A nanobody against an archaeal ATP-binding protein

The target was an ATP-binding protein from Euryarchaeota, or possibly one domain of it, with this sequence: MAELTVRADLSALEAIADFLAETLAGCGDELVFAIQLAVDEACSNIILYGYGGEPGSISIACTADEDAVHVTITDDGVAFDPLTAPPPPLDVPVEERPIGGLGVHFIRTVTDSVTYAREGEKNILSMEKKRPASG

The binder was a nanobody of 121 residues, which started as: EVQLLESGGGEVQPGGSLRLSCAASGFTSSILIMSWYRQAPGKQREWVSTIPSDGRGYYAESVKGRFTISRDNAKNTLYLQMSSLRAEDTAVYYCAAATETTKSLDNLEYWGQGTLVTVKP

Computed backbone of the complex, before any changes:
């Protein structure tokens, strides 16, 4: 299991994507892309809607077994389920838009399972993507 | 009618460059993701690159640093700038798209007919 902790800031999204690519090397490039996309969208929602401009941190834990990749996103913000975030408004300046902006639909479209829980003072978003069968 | 139409394929020497285009027309939903896939003779189709509507490109490791994906959202046109081409890049290249109504990226509905890239030794 590998873990990365970053500040809850849009500038951290590239580091998260790099961490996932490094951790999941050998699991198939398209799977890595799918995980990167889901995590980018979820983290963007957490940053924009979960912290309200307050400082905070986001932790990404990532593991792969023979059957699946598992990702857990933990934040210490207010109770906020990133799967409930509205689409970003079109009139938000591009420089302030999250990299995603694809909507919550795509988190569910690229993963096989995603669940949210509030445990104590932490939000936990858990994702699973099954590894493709050979062929 | 929905259509994805690739162009720009051809023959090139190793180390050469090509630019592929894919024009999208007839879509009634926003195109949120556009992708390139390729299939060499006798092999399974493989993912090459994807660009969501926010413009950030994602790449297979085998092409990273050599290929650049881009899109013009106003024209719904996808591009792939390929450089430092190698014999193993020889394949039919396909454009694919996902919209707001796409249910799974594992089963994309919209595909072009492909354009052939041949890298001759």
């Amino acid at each position: 299991m590998a873990e990365l902790t970053v500040r809850a800031d849009l500038s951290a999204l590239e580091a998260i994507a790099d961490f996932l690519a490094e951790t999941l090397a050998g699991c198939g490039d398209e799977l890595v892309f799918a995980i990167q996309l889901a995590v980018d969208e979820a983290c963007s929602n957490i940053i924009l809607y979960g912290y309200g401009g307050e400082p905070g941190s986001i932790s990404i834990a990532c593991t792969a077994d023979e059957d699946a990749v598992h990702v857990t996103i933990t934040d210490d913000g207010v109770a906020f389920d990133p799967l409930t975030a509205p689409p970003p408004p079109l009139d938000v300046p591009v420089e302030e838009r999250p990299i995603g902006g694809l909507g919550v639909h795509f988190i569910r479209t690229v993963t096989d399972s995603v669940t949210y829980a509030r445990e104590g003072e932490k939000n936990i978003l858990s994702m699973e993507k099954k590894r493709p069968a050979s062929g | 009618e929905v259509q994805l139409l690739e162009s720009g394929g051809g023959e090139v020497q190793p180390g050469g460059s090509l630019r592929l285009s894919c024009a999208a027309s007839g879509f009634t939903s926003s195109i949120l993701i556009m992708s390139w896939y390729r299939q060499a003779p006798g092999k399974q189709r493989e993912w090459v690159s994807t660009i969501p509507s926010d413009g950030r490109g994602y790449y297979a490791e085998s092409v990273k640093g050599r290929f650049t994906i881009s899109r013009d959202n106003a024209k719904n046109t996808l591009y792939l700038q390929m450089s430092s081409l190698r014999a193993e890049d020889t394949a039919v290249y396909y454009c694919a798209a996902a919209t707001e109504t796409t249910k799974s990226l594992d089963n994309l509905e919209y595909w072009g007919q492909g354009t052939l890239v041949t890298v001759k030794p």

The site on the target was mostly helical. Phe33, Leu37, Leu102, Phe106 and Val110 offered a nonpolar surface, accompanied by the polar His105 and Thr109, the basic Lys129, and acidic residues including Asp29, Glu30, Asp40 and Glu41. Numbering is sequential along each chain and follows no antibody scheme.

Each variant was made from the best design so far, called the template, and compared with it. All structures and binding effects were computed, not measured, and may be mistaken.

The first variant, Tyr58Phe, removed the hydroxyl from a CDR2 ring that lay against the target's Phe33 and Gln36. The predicted effect was that binding became neither stronger nor weaker, and the template was retained. Phenylalanine met the same partners, suggesting that the ring made the contact and the hydroxyl added little.

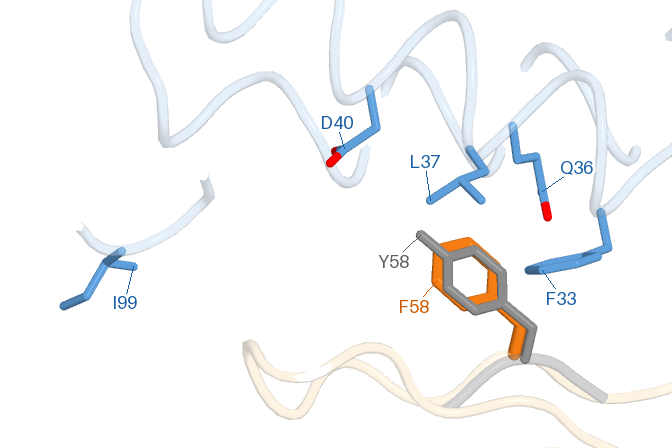
Tyr58Phe is shown with the old side chain in gray, the new one in orange, and target residues Phe33, Gln36, Leu37, Asp40 and Ile99 in blue. The close-ups each come from a single predicted structure, whose polar contacts are dashed; the description keeps to bonds found in a majority of the models.

Arg56Lys, also in CDR2, replaced an arginine that formed a salt bridge with the target's Asp40. The variant ranked below the template in predicted binding and was set aside. It could not be placed reliably on the target, so its contacts were unknown. Positive charge alone seemed insufficient, perhaps because lysine lacks the reach and the broad hydrogen-bonding group of arginine.

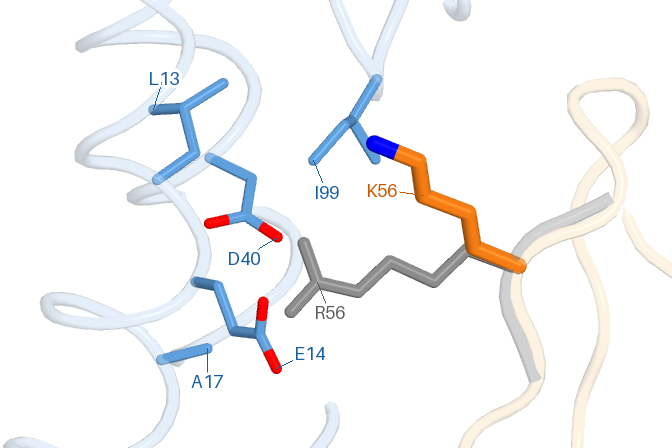
Arg56Lys is overlaid on the template's pose near target residues Leu13, Glu14, Asp40 and Ile99.

The next variant paired Arg56Lys, at the bridge to the target's Asp40, with Lys103Gly, at a CDR3 residue that grazed the target's Thr109. The template was expected to remain the better binder. Again no dependable structure emerged. Arg56Lys could account for the loss by itself, and glycine at position 103 brought no evident rescue.

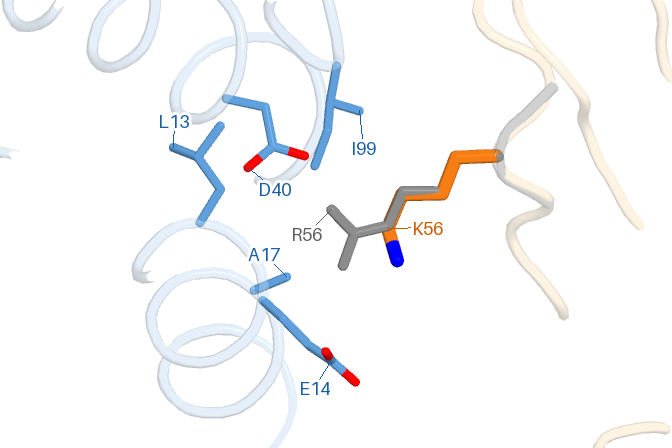
Arg56Lys from the paired variant is overlaid on the template's pose beside target residues Glu14, Ala17 and Asp40.

Thr50Met and Glu100Asn were made together. Thr50 in CDR2 rested on the target's Phe33, while Glu100 in CDR3 only brushed the target's His105. The pair was predicted to be strongly destabilizing for binding and was dropped. The bound geometry was uncertain. A long methionine may have crowded a space suited to threonine, but neither replacement was tested alone.

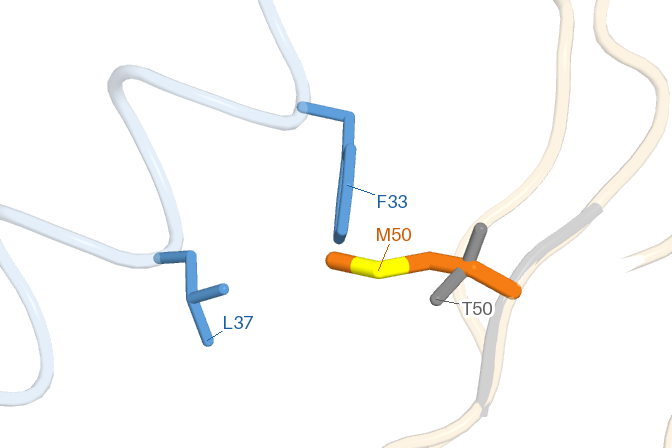
Thr50Met is superimposed on the template's pose with target residues Phe33 and Leu37.

Lys103Thr exchanged the lysine that skimmed the target's Thr109 for a short, uncharged residue. Modelled binding moved neither up nor down, and the template stood. Threonine kept the same marginal contact, so neither the length nor the charge of lysine appeared necessary there.

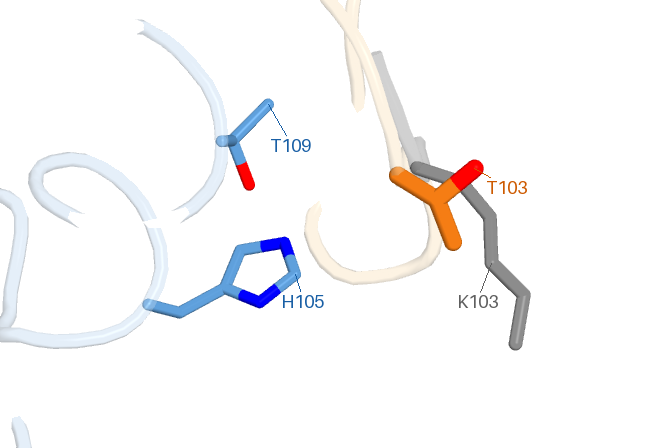
Lys103Thr is shown with target residues His105 and Thr109.

Asp54Ser and Ser104Asp removed an acid from CDR2 and added one to CDR3. Asp54 had leaned on the target's Ile99, and Ser104 had just reached the target's Thr109. The expected effect was no real change in binding, and neither replacement was kept. Ser54 had no persistent partner, while Asp104 stayed at the fringe of Thr109. Elsewhere the binder's Arg56 and Leu105 gained packing against the target's Leu13 and Phe106, respectively, and its Tyr37 and Pro52 lost packing against the target's Glu30 and Leu102. A close approach of like charges, binder Asp106 and target Asp112, also disappeared. These gains and losses may have cancelled.

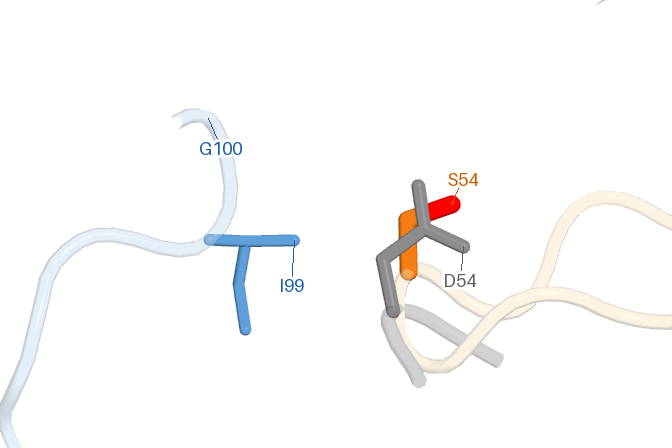
Asp54Ser is shown beside target residues Ile99 and Gly100.

Arg56Ser put a small polar residue in place of the arginine paired with the target's Asp40. This nanobody ranked far below the template as a predicted binder and was discarded. Its position on the target was unresolved. Serine has neither the charge nor the length for the bridge, which plausibly made it costlier than lysine.

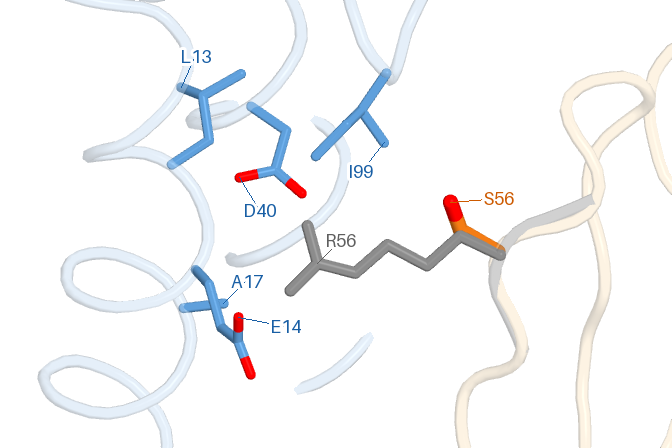
Arg56Ser is overlaid on the template's pose among target residues Leu13, Glu14, Ala17 and Asp40.

Arg56Gly removed the same bridging side chain entirely. The template was expected to be much the better binder, and arginine stayed. No trustworthy complex was obtained. Glycine may have loosened the loop, but the similar result with serine pointed to loss of the arginine as the main cause.

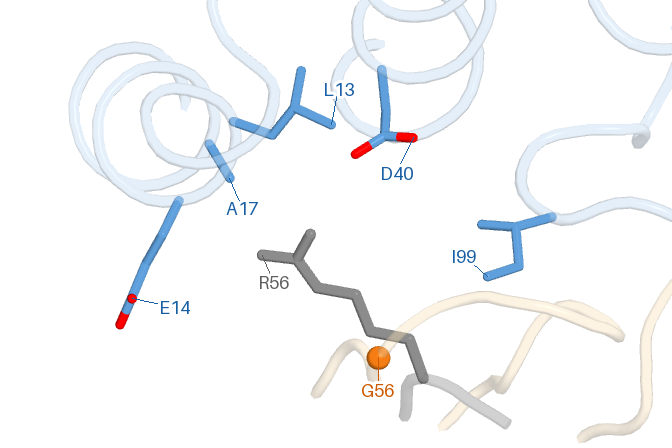
Arg56Gly is shown with target residues Leu13, Glu14, Asp40 and Ile99.

Asp106Glu and Glu109Val altered two acids in CDR3. Asp106 formed a salt bridge with the target's Lys129 while lying near the target's Asp112, whereas Glu109 had no lasting contact. The computed verdict was a large destabilization of binding, and the template was kept. The variant settled into no clear binding mode. A longer acid might have fitted poorly between the target's opposite charges, or valine might have changed the loop's shape, and the two effects could not be separated.

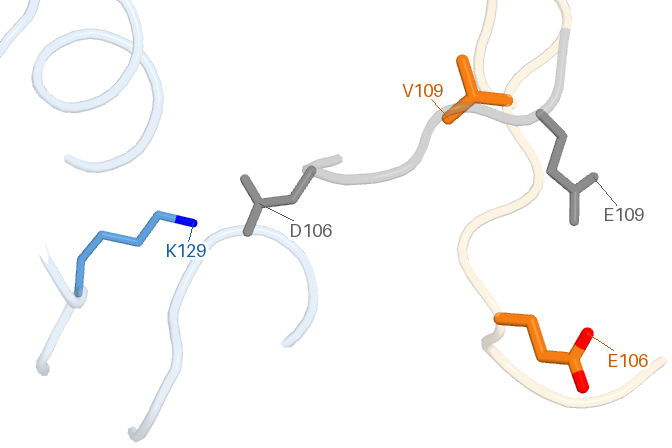
Asp106Glu and Glu109Val are superimposed on the template's pose with the target's Lys129.

Thr99Val and Thr102Tyr replaced two CDR3 threonines. Thr99 lightly touched the target's Phe106, and Thr102 shared a backbone hydrogen bond with the target's His105. Predicted binding moved downward, so both threonines were retained. The new contacts could not be assigned. Either the loss of a hydroxyl at position 99 or the bulky ring at 102 could have disturbed this stretch of the loop.

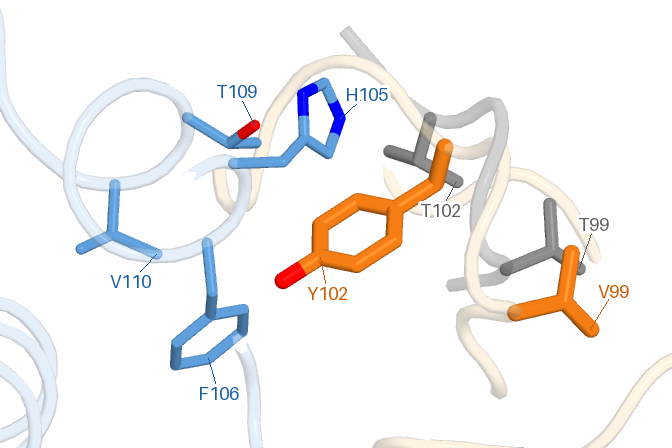
Thr99Val and Thr102Tyr are shown with target residues His105, Phe106, Thr109 and Val110.

Leu105Ile shifted the branch point of a CDR3 side chain that sat against the target's Thr109 and Val110. Binding was predicted to be about as strong as before, and leucine remained. Isoleucine contacted the target's Phe33 and Val110 and made a backbone-to-backbone hydrogen bond with Thr109. This nonpolar patch apparently accepted either isomer.

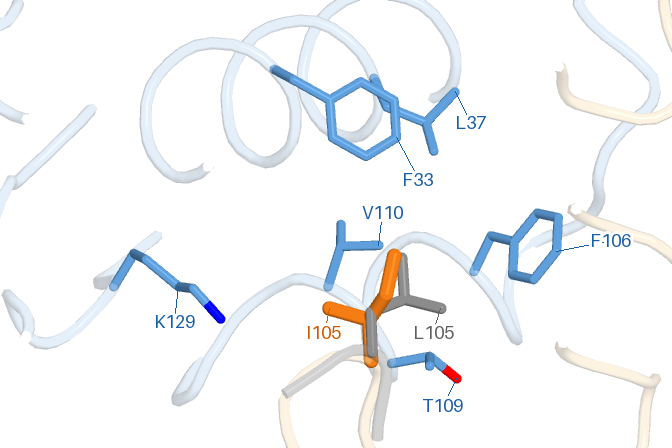
Leu105Ile is shown among target residues Phe33, Phe106, Thr109 and Val110.

Pro52Val replaced a CDR2 proline that rested on the target's Leu102. The variant ranked above the template in predicted binding and became the new template. Valine packed against the target's Leu37 and Phe106 instead. The binder's Arg56 gained a salt bridge to the target's Glu41, although its Asp54 also came near that acid. A branched hydrocarbon probably suited the nonpolar surface, and releasing the proline's backbone constraint may have helped the arginine reach its added partner.

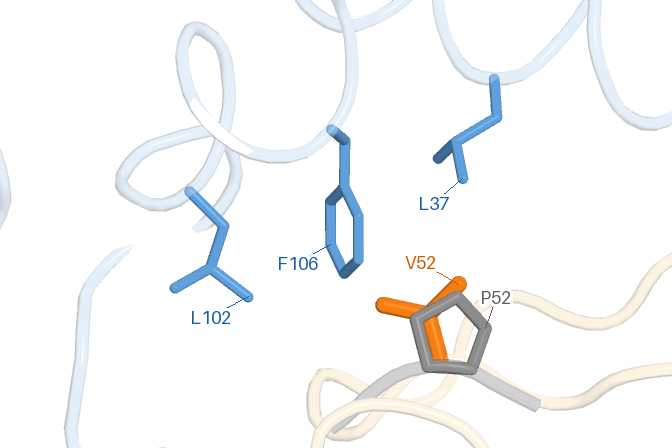
Pro52Val is shown with target residues Leu37, Leu102 and Phe106.

Ile33Leu and Ala98Leu followed. Ile33 in CDR1 lay against the target's Phe106, while Ala98 in CDR3 had no consistent contact in this template. The variant was expected to outperform the template, and both replacements were carried forward. Leu33 lightly touched the target's Phe33, Leu37 and Phe106, and Leu98 grazed the target's His105, Phe106 and Thr109. The binder's Leu105 also gained packing against the target's Phe33. Together the new leucines may have filled the interface more evenly, though neither could be credited alone.

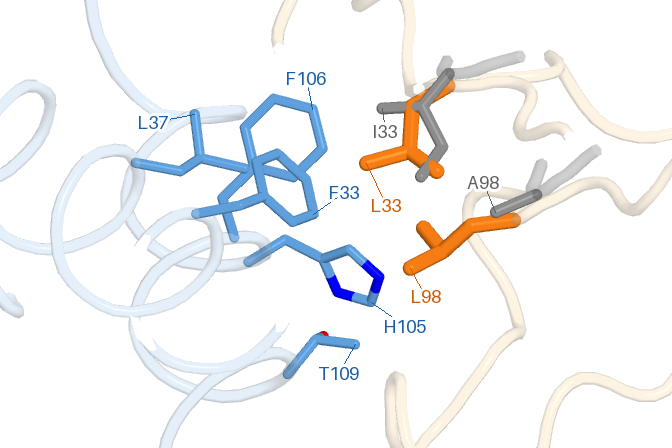
Ile33Leu and Ala98Leu are shown with target residues Phe33, Leu37, His105, Phe106 and Thr109.

Leu33Trp enlarged the residue that skimmed the target's Phe33, Leu37 and Phe106, and the accompanying Thr102Gln changed the one with a backbone hydrogen bond to the target's His105. The pair was predicted to destabilize binding and was not adopted. Tryptophan pressed against those nonpolar residues and the target's Val110, and Gln102 kept the hydrogen bond, but the binder's Leu105 lost its packing against Phe33. The large ring may have displaced that neighbor, although the glutamine could equally have been responsible.

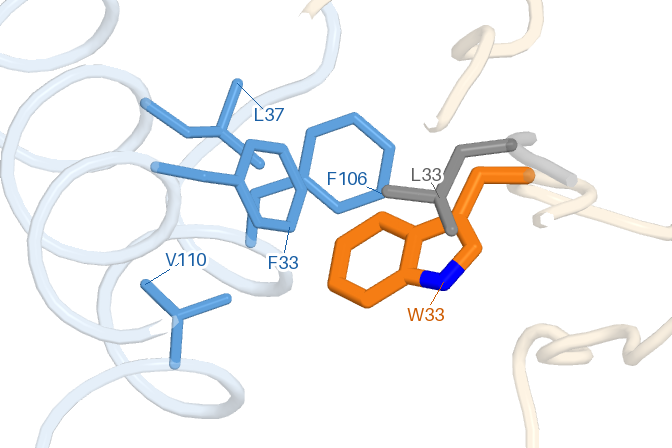
Leu33Trp is shown with target residues Phe33, Leu37, Phe106 and Val110.

Gly57Thr and Lys103Arg changed a CDR2 glycine with no regular target partner and the lysine at the edge of the target's Thr109. Modelled binding moved upward, and this variant became the template. Thr57 likewise made no lasting contact, and Arg103 only brushed the target's Arg108 and Thr109. The contacts did not explain the gain. Threonine might have stiffened its loop, but the contribution of each replacement was unknown.

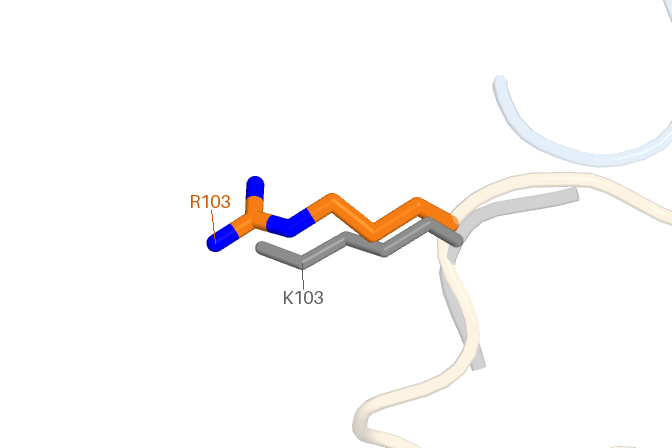
Lys103Arg is shown with no target residue close enough to be drawn.

Thr102Gln was then made alone, at the residue linked by a backbone hydrogen bond to the target's His105. Its predicted effect was weaker binding, and threonine was kept. Gln102 preserved that bond, but the binder's Thr99 lost a backbone hydrogen bond that it made to His105 in the template. The compact, branched threonine may have supported the local loop shape. This also meant that the earlier losses involving position 102 could not be assigned to Thr99Val or Leu33Trp.

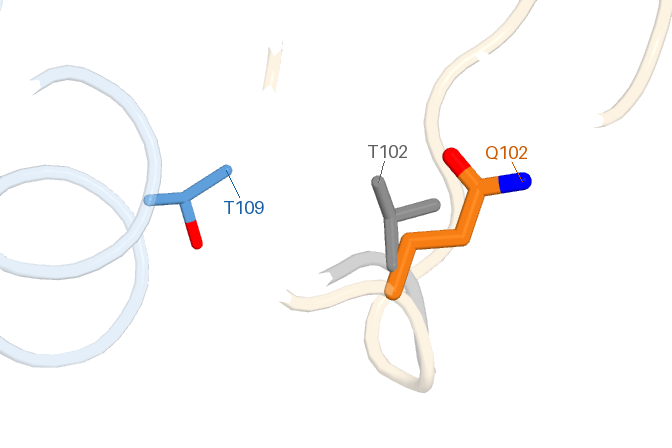
Thr102Gln is shown beside the target's Thr109.

Ser30Asp and Ser53Asn replaced a CDR1 serine with no stable contact and a CDR2 serine that just reached the target's Val94 and Leu102. The variant ranked alongside the template in predicted binding and was not taken forward. Asp30 found no steady partner, and Asn53 kept only the faint contact with Leu102. Both positions seemed too peripheral for these changes to matter.

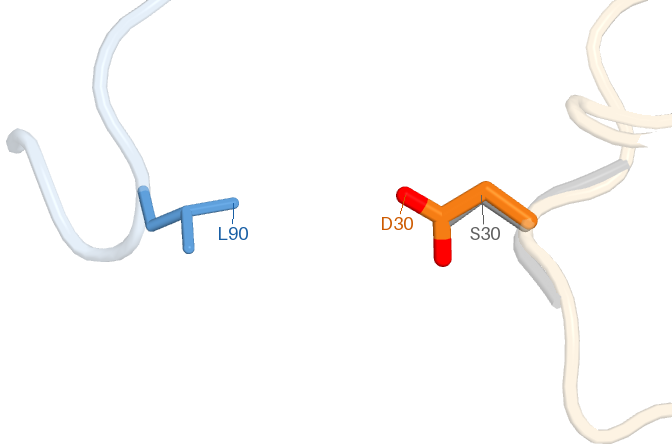
Ser30Asp is shown with the target's Leu90.

Ser53Gln was combined with Leu105Ile. Ser53 grazed the target's Val94 and Leu102, while Leu105 now lay against the target's Phe33 and Val110 and shared a backbone-to-backbone hydrogen bond with its Thr109. The variant was expected to match the template, which stayed in place. Gln53 brushed only Leu102, and Ile105 reproduced the leucine's contacts, consistent with the tolerance already seen at both positions.

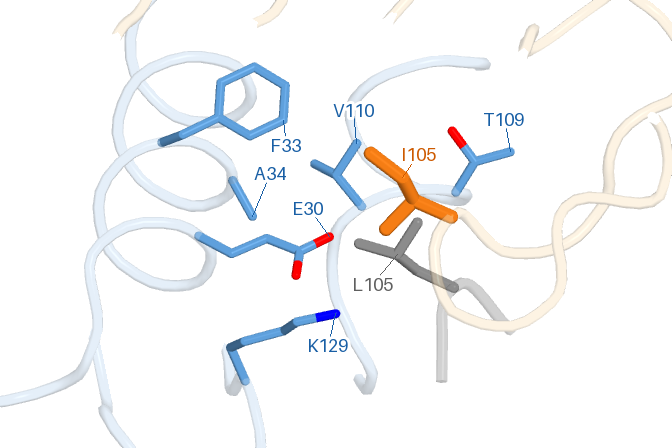
Leu105Ile is shown among target residues Phe33, Ala34, Thr109 and Val110.

The best design overall carried Ile33Leu, Pro52Val, Gly57Thr, Ala98Leu and Lys103Arg. It ranked far above the starting nanobody in predicted binding, and its interface was modelled with confidence. Its sequence was: EVQLLESGGGEVQPGGSLRLSCAASGFTSSILLMSWYRQAPGKQREWVSTIVSDGRTYYAESVKGRFTISRDNAKNTLYLQMSSLRAEDTAVYYCAALTETTRSLDNLEYWGQGTLVTVKP

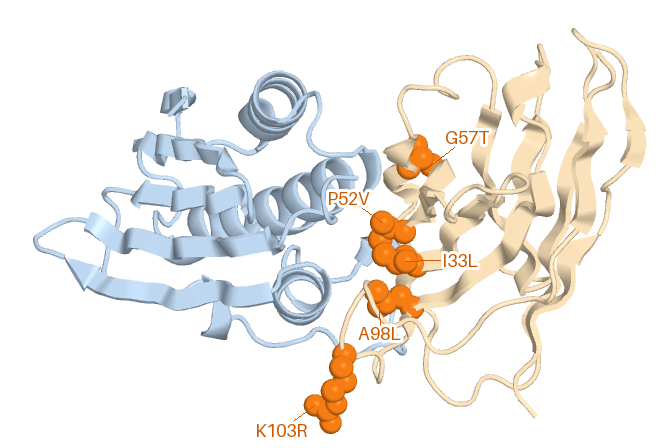
The whole final complex is shown with the target in pale blue, the binder in pale orange, and the side chains that differ from the start as orange spheres.

Taken together, the predictions favored a binder that covered the target's Phe33 and Phe106 with closely fitting, largely nonpolar side chains. In the final model the binder's Leu32, Leu33 and Val52 met Phe106, while its Trp47, Thr50, Tyr58 and Leu105 met Phe33. Valine was preferred to proline at position 52, position 58 accepted tyrosine or phenylalanine, and position 105 accepted leucine or isoleucine. Leu33 with Leu98, and Thr57 with Arg103, were supported only as pairs.

Around that core, the predictions favored arginine at binder position 56, facing the target's Asp40 and Glu41, and threonine at 102, which along with Thr99 held the target's His105 through backbone hydrogen bonds. The binder's Asp106 paired with the target's Lys129, and its framework residues Tyr37 and Glu61, never varied, were hydrogen-bonded to the target's Glu30 and Asp29. Binder positions 30, 53, 54 and 104 tolerated the polar replacements tried. The clearest things to avoid were giving up Arg56, even for lysine, and putting glutamine at 102. Thr50Met with Glu100Asn, Asp106Glu with Glu109Val, and Thr99Val with Thr102Tyr were also disfavored, the first two pairs strongly.